Q: Which surface of the target does the binder cover? The target is a cold shock domain-containing protein from Sphingomonas, and the binder is an antibody Fv.

Target sequence: MLFGKIQKFDEVSGKGIIKPENGNAELHFEKSAVNWGDATTPKTDRRLSYEVGKNDAGADCAVKLQPA

Starting design: VH: QVQLKESGPGLVAPSQSLSITCTVSGFSLTSFDVNWIRQPPGKGLEWLGMIDAGGSTYYNSALKSRLSITKDNSKSQVFLKMNSLQTDDTARYYCARGFGFLSPRSLIDYWGQGTLVTVSA VL: DIQMTQTTSSLSASLGDRVTISCRASHDVGKFLNWYQQKPDGTLKLLIYYAKKLDSGVPSRFSGSGSGTDYSLTISNLEQEDVATYFCQQNNNLPYTFGGGTKLEIK

Backbone model:
């Protein structure tokens, strides 16, 4: 189980960046990958759990983001 | 912990070529863009170009004939080459991370410290 | 190319003041307008993106506003560390372009 915080999120594109707690590389994510039962914009000060997945281009991204 | 660091030649003679290496850490070049920007002493900032996560390059049309941007994803390095330098190419050259929220738009969010390049006879 | 204009090239203010720095684009940039701080040692930092979104870790005394062609950066409760040059930048159209900068000094 990996944990991090959202660094920035762009509502126009629906894309954001998560900073891992463990000092690993920053990853991008899409709004659709956020699963906390709330359709609103994810908050930047909140700790999340996530998994590493692949986007359509085959690059690492964060998936299954949810409140920790 | 996102870091970008430029390494360049310092002093270059007119008509020669400039090569600068940007070494990055804390993110993957397969996920983020890298932009190049310069600043002549005492002047403003000029965007030179970028290479996106997929390897596509975009150049400032005013400089396009002299610029080449390439990268090596496995080495976390981005390379700027500029030909036919003149004294007005004297500037601090920066590499900076970008994230393409709406491609081809790149949001520049982390900057390297810049490297000074002086073009002098 | 979209020309970005910051008509005030330098600005002097006192600690605790509120200052506003203006930026005008020659064409509508659709709120793809960002603000950068350049410290005297030359280091650059993103403050505001998409006209008004505060980047993570940037103090809340910074704020952005505007739309279309007219944008501004406001710094409230000025602190000594705010001594810097401030640039607006559009990323709506290639080439990306910067304003000429506004140098802020504390008197």
């Amino acid at each position: 189980m990996l944990f991090g915080k959202i660094q920035k999120f762009d509502e126009v594109s629906g894309k954001g960046i998560i900073k891992p707690e463990n000092g690993n590389a920053e990853l991008h994510f899409e709004k659709s990958a956020v699963n906390w039962g709330d359709a609103t914009t994810p908050k930047t000060d909140r700790r999340l759990s996530y998994e590493v997945g692949k986007n359509d281009a085959g690059a690492d991204c964060a998936v299954k983001l949810q409140p920790a | 912990q996102v870091q970008l660091k430029e390494s360049g030649p310092g002093l270059v003679a007119p008509s020669q070529s400039l090569s600068i290496t940007c070494t990055v850490s804390g993110f993957s070049l397969t996920s983020f863009d890298v932009n190049w920007i310069r600043q002549p002493p005492g002047k403003g900032l000029e965007w030179l170009g970028m290479i996106d996560a997929g390897g596509s390059t975009y150049y400032n049309s005013a400089l396009k004939s002299r610029l080449s941007i390439t990268k090596d994803n496995s080495k976390s390095q981005v390379f700027l080459k500029m030909n036919s330098l003149q004294t007005d190419d004297t500037a601090r050259y920066y590499c900076a991370r970008g994230f393409g929220f709406l491609s081809p738009r790149s949001l520049i969010d982390y900057w390297g410290q810049g490297t000074l390049v002086t073009v002098s006879a | 190319d979209i020309q970005m204009t910051q008509t005030t090239s330098s600005l002097s203010a006192s600690l605790g003041d509120r200052v506003t720095i203006s930026c005008r684009a020659s064409h509508d940039v659709g709120k793809f307008l960002n603000w950068y701080q350049q410290k005297p040692d030359g280091t650059l930092k993103l403050l505001i993106y998409y006209a008004k979104k505060l980047d993570s870790g940037v103090p809340s005394r910074f704020s952005g506003s505007g739309s279309g062609t007219d944008y501004s950066l406001t710094i409230s409760n000025l602190e000594q560390e705010d001594v810097a040059t401030y640039f607006c930048q559009q990323n709506n159209n290639l080439p990306y372009t910067f304003g000429g900068g506004t140098k802020l000094e504390i008197k």

A: It covers several strands and their adjoining loops. The structures and binding effects are all computed, so they may be mistaken. Numbering runs sequentially along each chain; antibody residues carry VH or VL, and unlabelled residues are the target's.

At the start, CDR-H3 lies across K8, D10, K15, I17 and H28 and reaches the loop bearing V12 and S13. VH D109 and VL D55 form salt bridges with K8, and VH R97 forms one with E26.

Q: What do VH F101L and VL Y49A do in the first round?

A: The variant is predicted to bind more weakly. VH F101 in CDR-H3 rests against K8, D10 and K15, while framework residue VL Y49 touches K8 and hydrogen-bonds to the F9 backbone. Losing both rings may leave too little surface against the target, but the variant has no reliable pose to show it. The starting design remains the current lead.

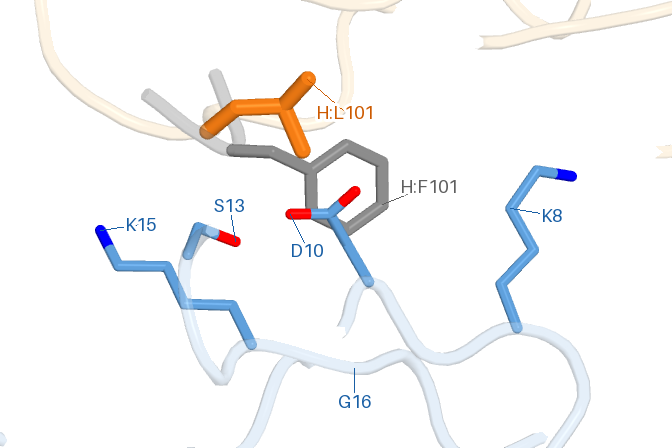
VH F101L near target K8, D10, S13, K15 and G16, with the old side chain gray, the new one orange and target residues blue. In every panel, a dashed line is a polar contact in that particular model; the text follows the consensus of the predictions, so the two can differ.

Q: What about VH F99I with VL S56P?

A: Predicted affinity rises, and both mutations are carried forward. In CDR-H3, VH F99 contacts K15, I17 and H28, whereas the smaller, branched isoleucine meets K8 and I17. VL P56 in CDR-L2 touches Q7, as the serine does. VH S31 and VH F32 now engage H28, and VH F101 reaches G16. Removing the ring may let these neighbors settle closer, though the proline could also contribute.

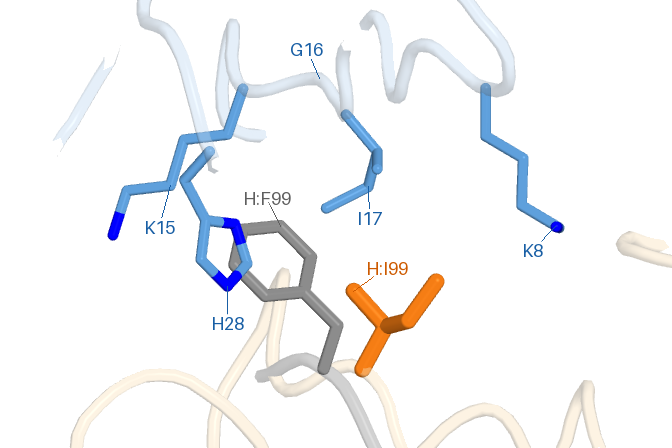
VH F99I beside target K8, K15, G16, I17 and H28.

Q: And VH G26Y with VH T30F, both in CDR-H1?

A: Predicted binding is essentially unchanged, so neither is kept. VH Y26 preserves the glycine's backbone hydrogen bond with E26 and adds contact with G23. VH position 30 only grazes A59 with either side chain. This edge of the interface seems to tolerate rings without much reward.

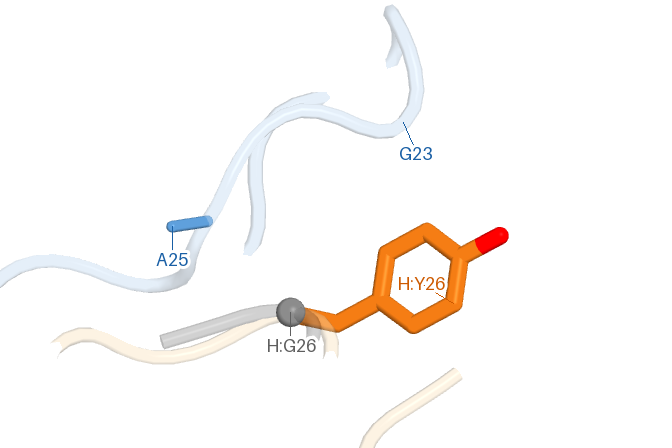
VH G26Y with target G23 and A25.

Q: Suppose VH G26Y comes with VH L102Y instead?

A: This pair is predicted to boost binding, and it becomes the current lead. VH L102 in CDR-H3 touches only S13; tyrosine spreads over D10, V12 and S13 and hydrogen-bonds to D10. VL K53 gains a salt bridge to D10, while contact with K8 shifts from VH L107 and VL Y49 to VL P56. VH Y26 behaves as before, so VH Y102, whose ring and hydroxyl suit this partly polar loop, is the likelier contributor, although it is never tested alone.

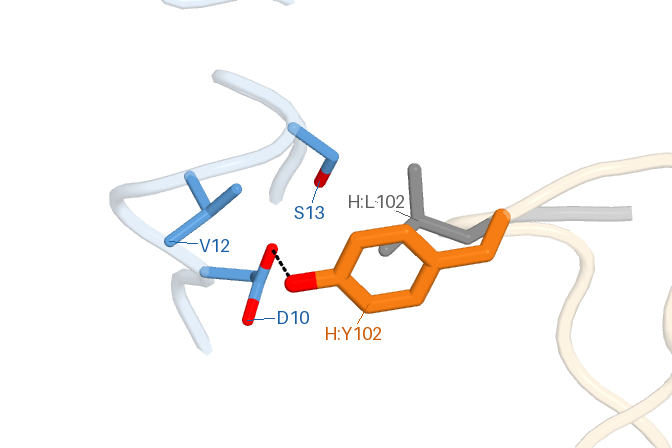
VH L102Y against target D10, V12 and S13.

Q: How do VH F101Y and VH D109G fare?

A: Predicted affinity falls steeply, and the current lead stays. VH F101 fits among K8, D10, K15, G16 and I17, where an added hydroxyl may be awkward. Glycine removes the CDR-H3 carboxylate that pairs with K8. With no dependable pose, the two effects cannot be separated.

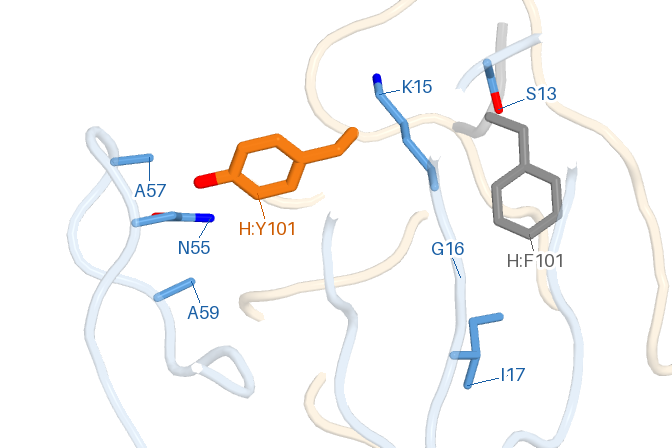
VH F101Y laid onto the earlier design's pose, near target S13, K15, G16 and I17.

Q: Next, VH F101L with VH Y102N?

A: The variant ranks far lower and is dropped. Leucine lacks the flat face that VH F101 presents to the target's strands. Asparagine can hydrogen-bond but probably cannot span D10, V12 and S13 as VH Y102 does. This is inferred from the old contacts, since the new pose is uncertain.

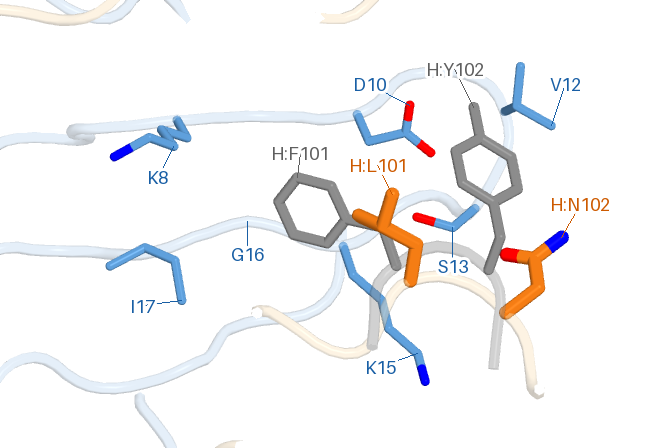
VH F101L and VH Y102N near target K8, D10, V12, S13, K15 and I17.

Q: What happens with VH T30F and VL Y49Q?

A: Predicted binding is improved, and both join the current lead. VH F30 still only brushes A59. VL Y49, which by now hydrogen-bonds to D10, gives way to a glutamine that scarcely reaches K8. The mutated residues' own contacts don't explain the gain. Nearby, however, VH Y102 adds a hydrogen bond to the S13 backbone and VL K53 one to the F9 backbone, so the slimmer glutamine may give them room.

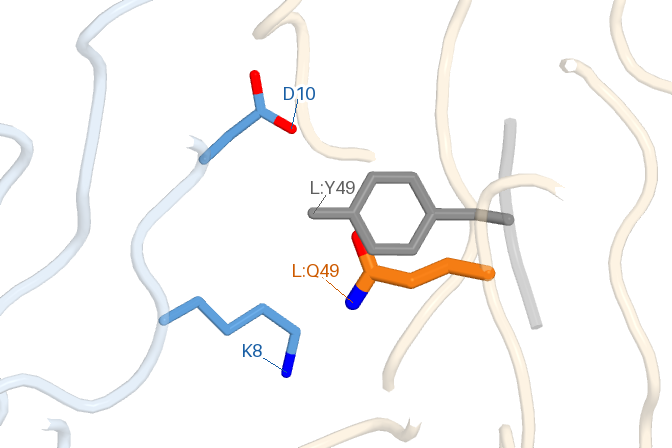
VL Y49Q with target K8 and D10.

Q: And VL D55F with VL P56L in CDR-L2?

A: They are predicted to diminish binding greatly and are not kept. VL D55 forms a salt bridge with K8, and VL P56 lies against the same lysine. Phenylalanine cannot balance that charge, and leucine gives up proline's backbone constraint. Either could matter, as no trustworthy pose emerges.

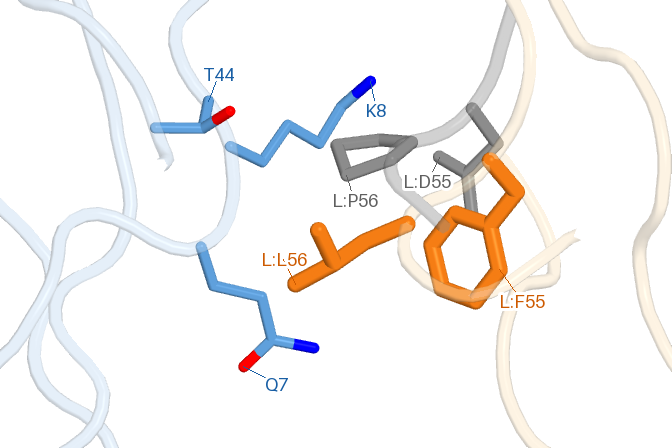
VL D55F and VL P56L near target Q7, K8 and T44.

Q: What of VH F32Y with VH D109Q?

A: This design is predicted to bind much more weakly, so the current lead holds. VH F32 in CDR-H1 sits against I17 and H28, where a hydroxyl might lack a partner. Glutamine at VH 109 is polar but neutral and cannot retain the salt bridge with K8. The variant's placement is too uncertain to say more.

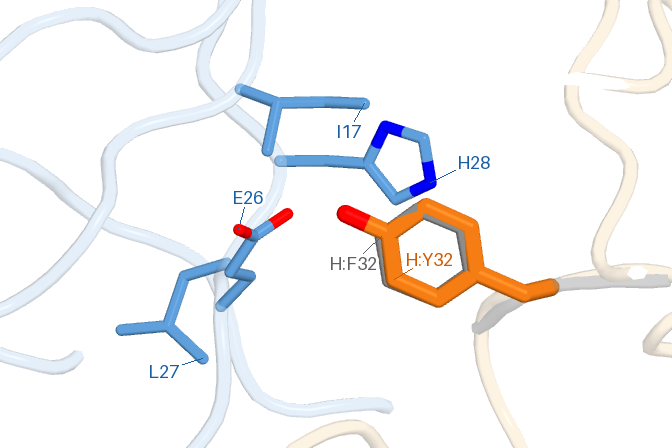
VH F32Y laid onto the earlier design's pose, beside target I17, E26, L27 and H28.

Q: How about VH G100N with VH D109Y?

A: Predicted binding is sharply reduced, and both are discarded. In CDR-H3, VH G100 skims K15, while asparagine makes no lasting contact. VH Y109 touches K8 and hydrogen-bonds to Q7, and VH F32 and VH Y110 gain contact with E26. These additions apparently cannot offset the lost salt bridge, though replacing a flexible glycine may also strain the loop.

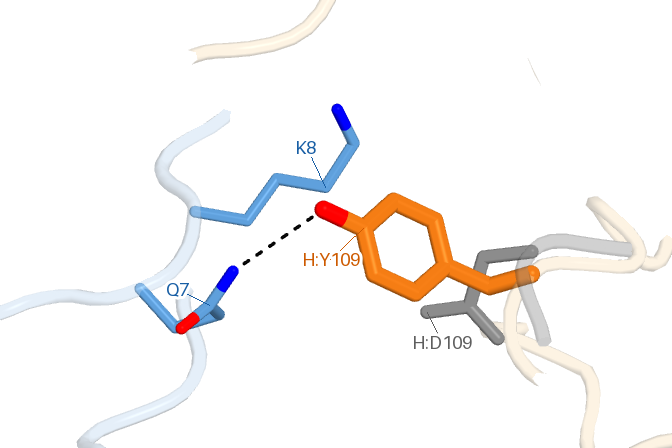
VH D109Y with target Q7 and K8.

Q: And VH F32Y together with VH F101L?

A: The pair ranks much lower and is set aside. The two phenylalanines flank I17, with VH F32 also on H28 and VH F101 extending to K8 and D10. Changing both plausibly disrupts this nonpolar packing, but there is no credible pose to confirm it.

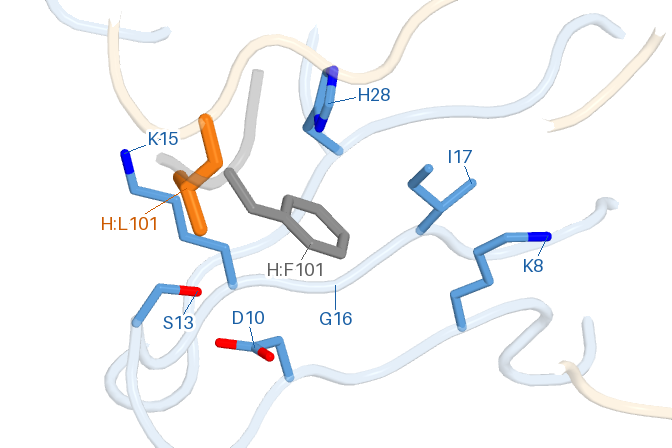
VH F101L laid onto the earlier design's pose, near target K8, D10, K15, I17 and H28.

Q: What follows from VH D109W with VL P56A?

A: Predicted affinity falls a long way, leaving the current lead in place. Tryptophan covers Q7, K8 and I17 but forms no salt bridge, and alanine loses the proline's contact with K8. VL Q49 gains a hydrogen bond to K8, while VH Y102 loses its bond to the S13 backbone. Extra bulk seems a poor substitute for charge here.

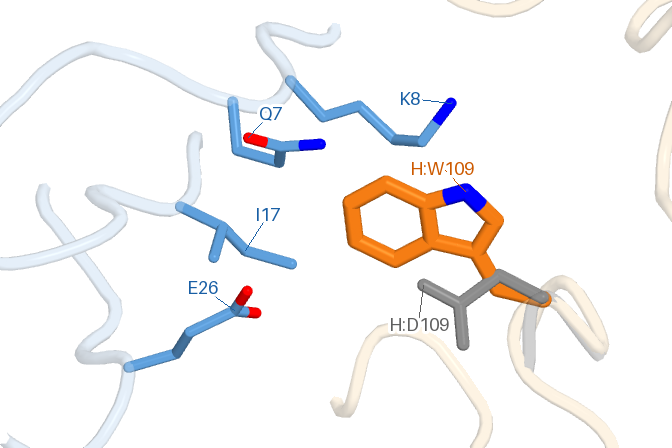
VH D109W among target Q7, K8, I17 and E26.

Q: Then VH I99F with VH Y102I?

A: Binding is predicted to be far weaker, and neither is retained. The first mutation restores the starting ring where isoleucine meets K8 and I17. The second removes the tyrosine that hydrogen-bonds to D10 and the S13 backbone, and isoleucine has no polar group to replace it. The new contacts cannot be placed reliably.

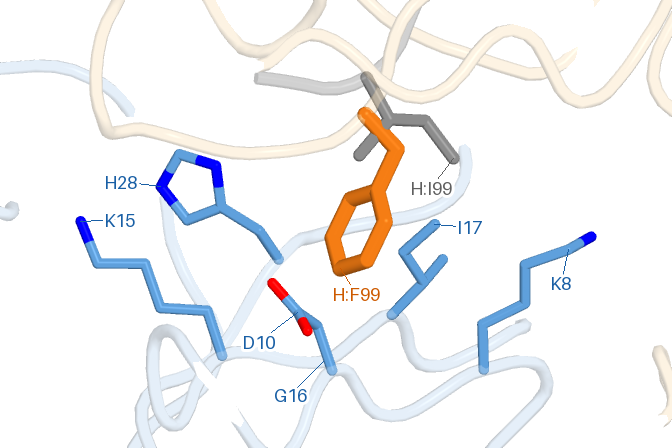
VH I99F near target K8, K15, I17 and H28.

Q: What about VH I99A with VH F101Y?

A: This variant ranks far below the current lead and is dropped. Alanine loses K8 and only just reaches I17 and H28. VH Y101 keeps D10, K15 and I17 and adds H28 and a backbone hydrogen bond to S13, but it leaves K8 and G16. VH D109 also packs less against K8. The loop appears to shift away from that lysine, through either mutation or both.

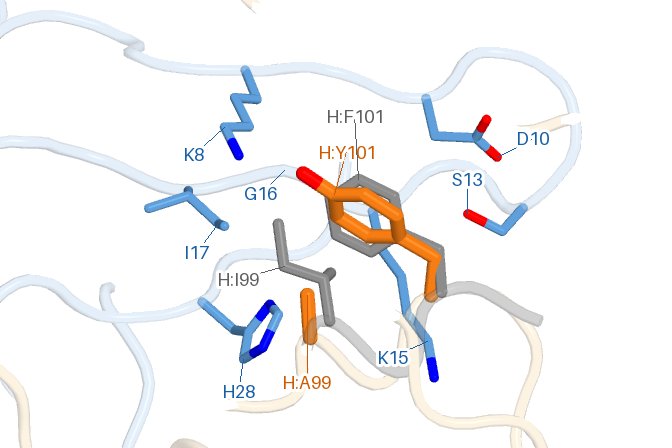
VH F101Y and VH I99A with target K8, D10, K15, I17 and H28.

Q: And VH I99F with VL P56S?

A: Restoring these starting residues is predicted to diminish binding markedly, so the current lead stands. VH F99 returns to K15, I17 and H28, while VL S56 leaves K8 to hydrogen-bond with Q7. VH S31 and VH F32 lose H28, and VH F101 loses G16. That undoes the second round's new contacts and supports the idea that the ring crowds its neighbors, though the two positions again change together.

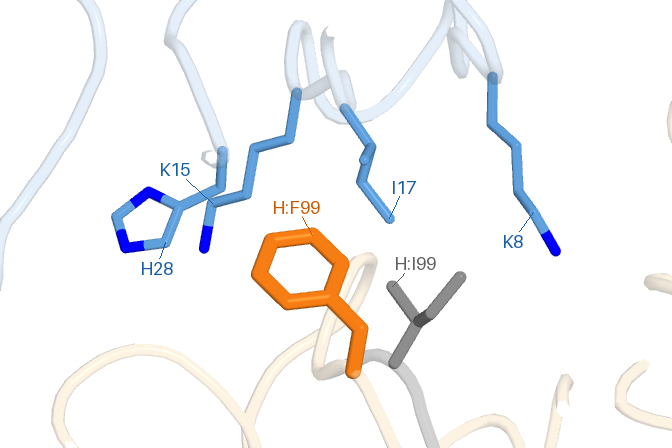
VH I99F with target K8, K15, I17 and H28.

Q: What do VH D109S and VH Y110T do?

A: Predicted binding is greatly reduced, and they are not kept. Neither short CDR-H3 side chain holds on to the target, so the salt bridge with K8 and the hydrogen bond from VH Y110 to Q7 both disappear. The like-charge approach of VH R97 to K8 also goes, evidently without making up the loss.

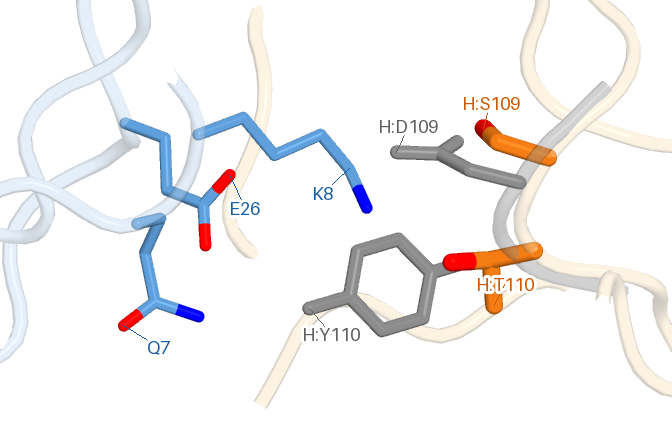
VH D109S and VH Y110T near target Q7, K8 and E26.

Q: Which design is best overall?

A: The one from round seven, carrying VH G26Y, T30F, F99I and L102Y with VL Y49Q and S56P. It ranks far higher than the start, and its interface is modelled with confidence.

Final design: VH: QVQLKESGPGLVAPSQSLSITCTVSYFSLFSFDVNWIRQPPGKGLEWLGMIDAGGSTYYNSALKSRLSITKDNSKSQVFLKMNSLQTDDTARYYCARGIGFYSPRSLIDYWGQGTLVTVSA VL: DIQMTQTTSSLSASLGDRVTISCRASHDVGKFLNWYQQKPDGTLKLLIQYAKKLDPGVPSRFSGSGSGTDYSLTISNLEQEDVATYFCQQNNNLPYTFGGGTKLEIK

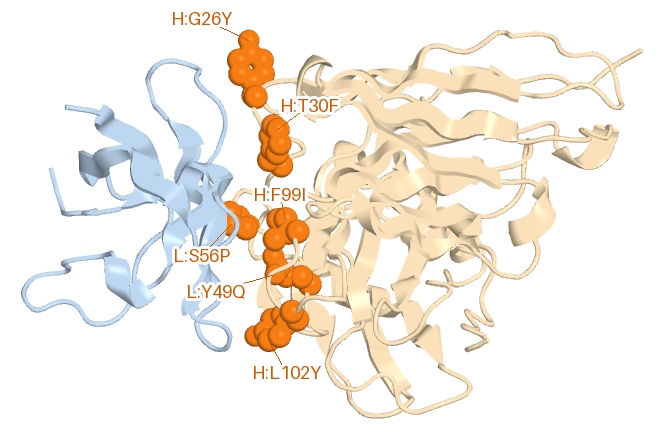
The final complex, with the target pale blue, the binder pale orange and side chains that differ from the start shown as orange spheres.

Q: So what does this target want from a binder?

A: The predictions favor acidic partners for K8, at VH D109 and VL D55, with VL P56 alongside. Around I17 they favor a medium, branched side chain at VH 99, flanked by phenylalanines at VH 32 and 101. On the loop side, they favor tyrosine at VH 102, which both covers and hydrogen-bonds to the stretch from D10 to S13. VH R97 pairs with E26 at the edge, while VH 26 and 30 tolerate rings and VL 49 need not be aromatic.

They disfavor neutral replacements for the aspartates, whether small or bulky, as well as phenylalanine or alanine at VH 99, leucine or tyrosine at VH 101, tyrosine at VH 32, and asparagine or isoleucine at VH 102. Because every mutation comes paired with another, these preferences are firmest where they recur with different partners, as at VH 101 and 109.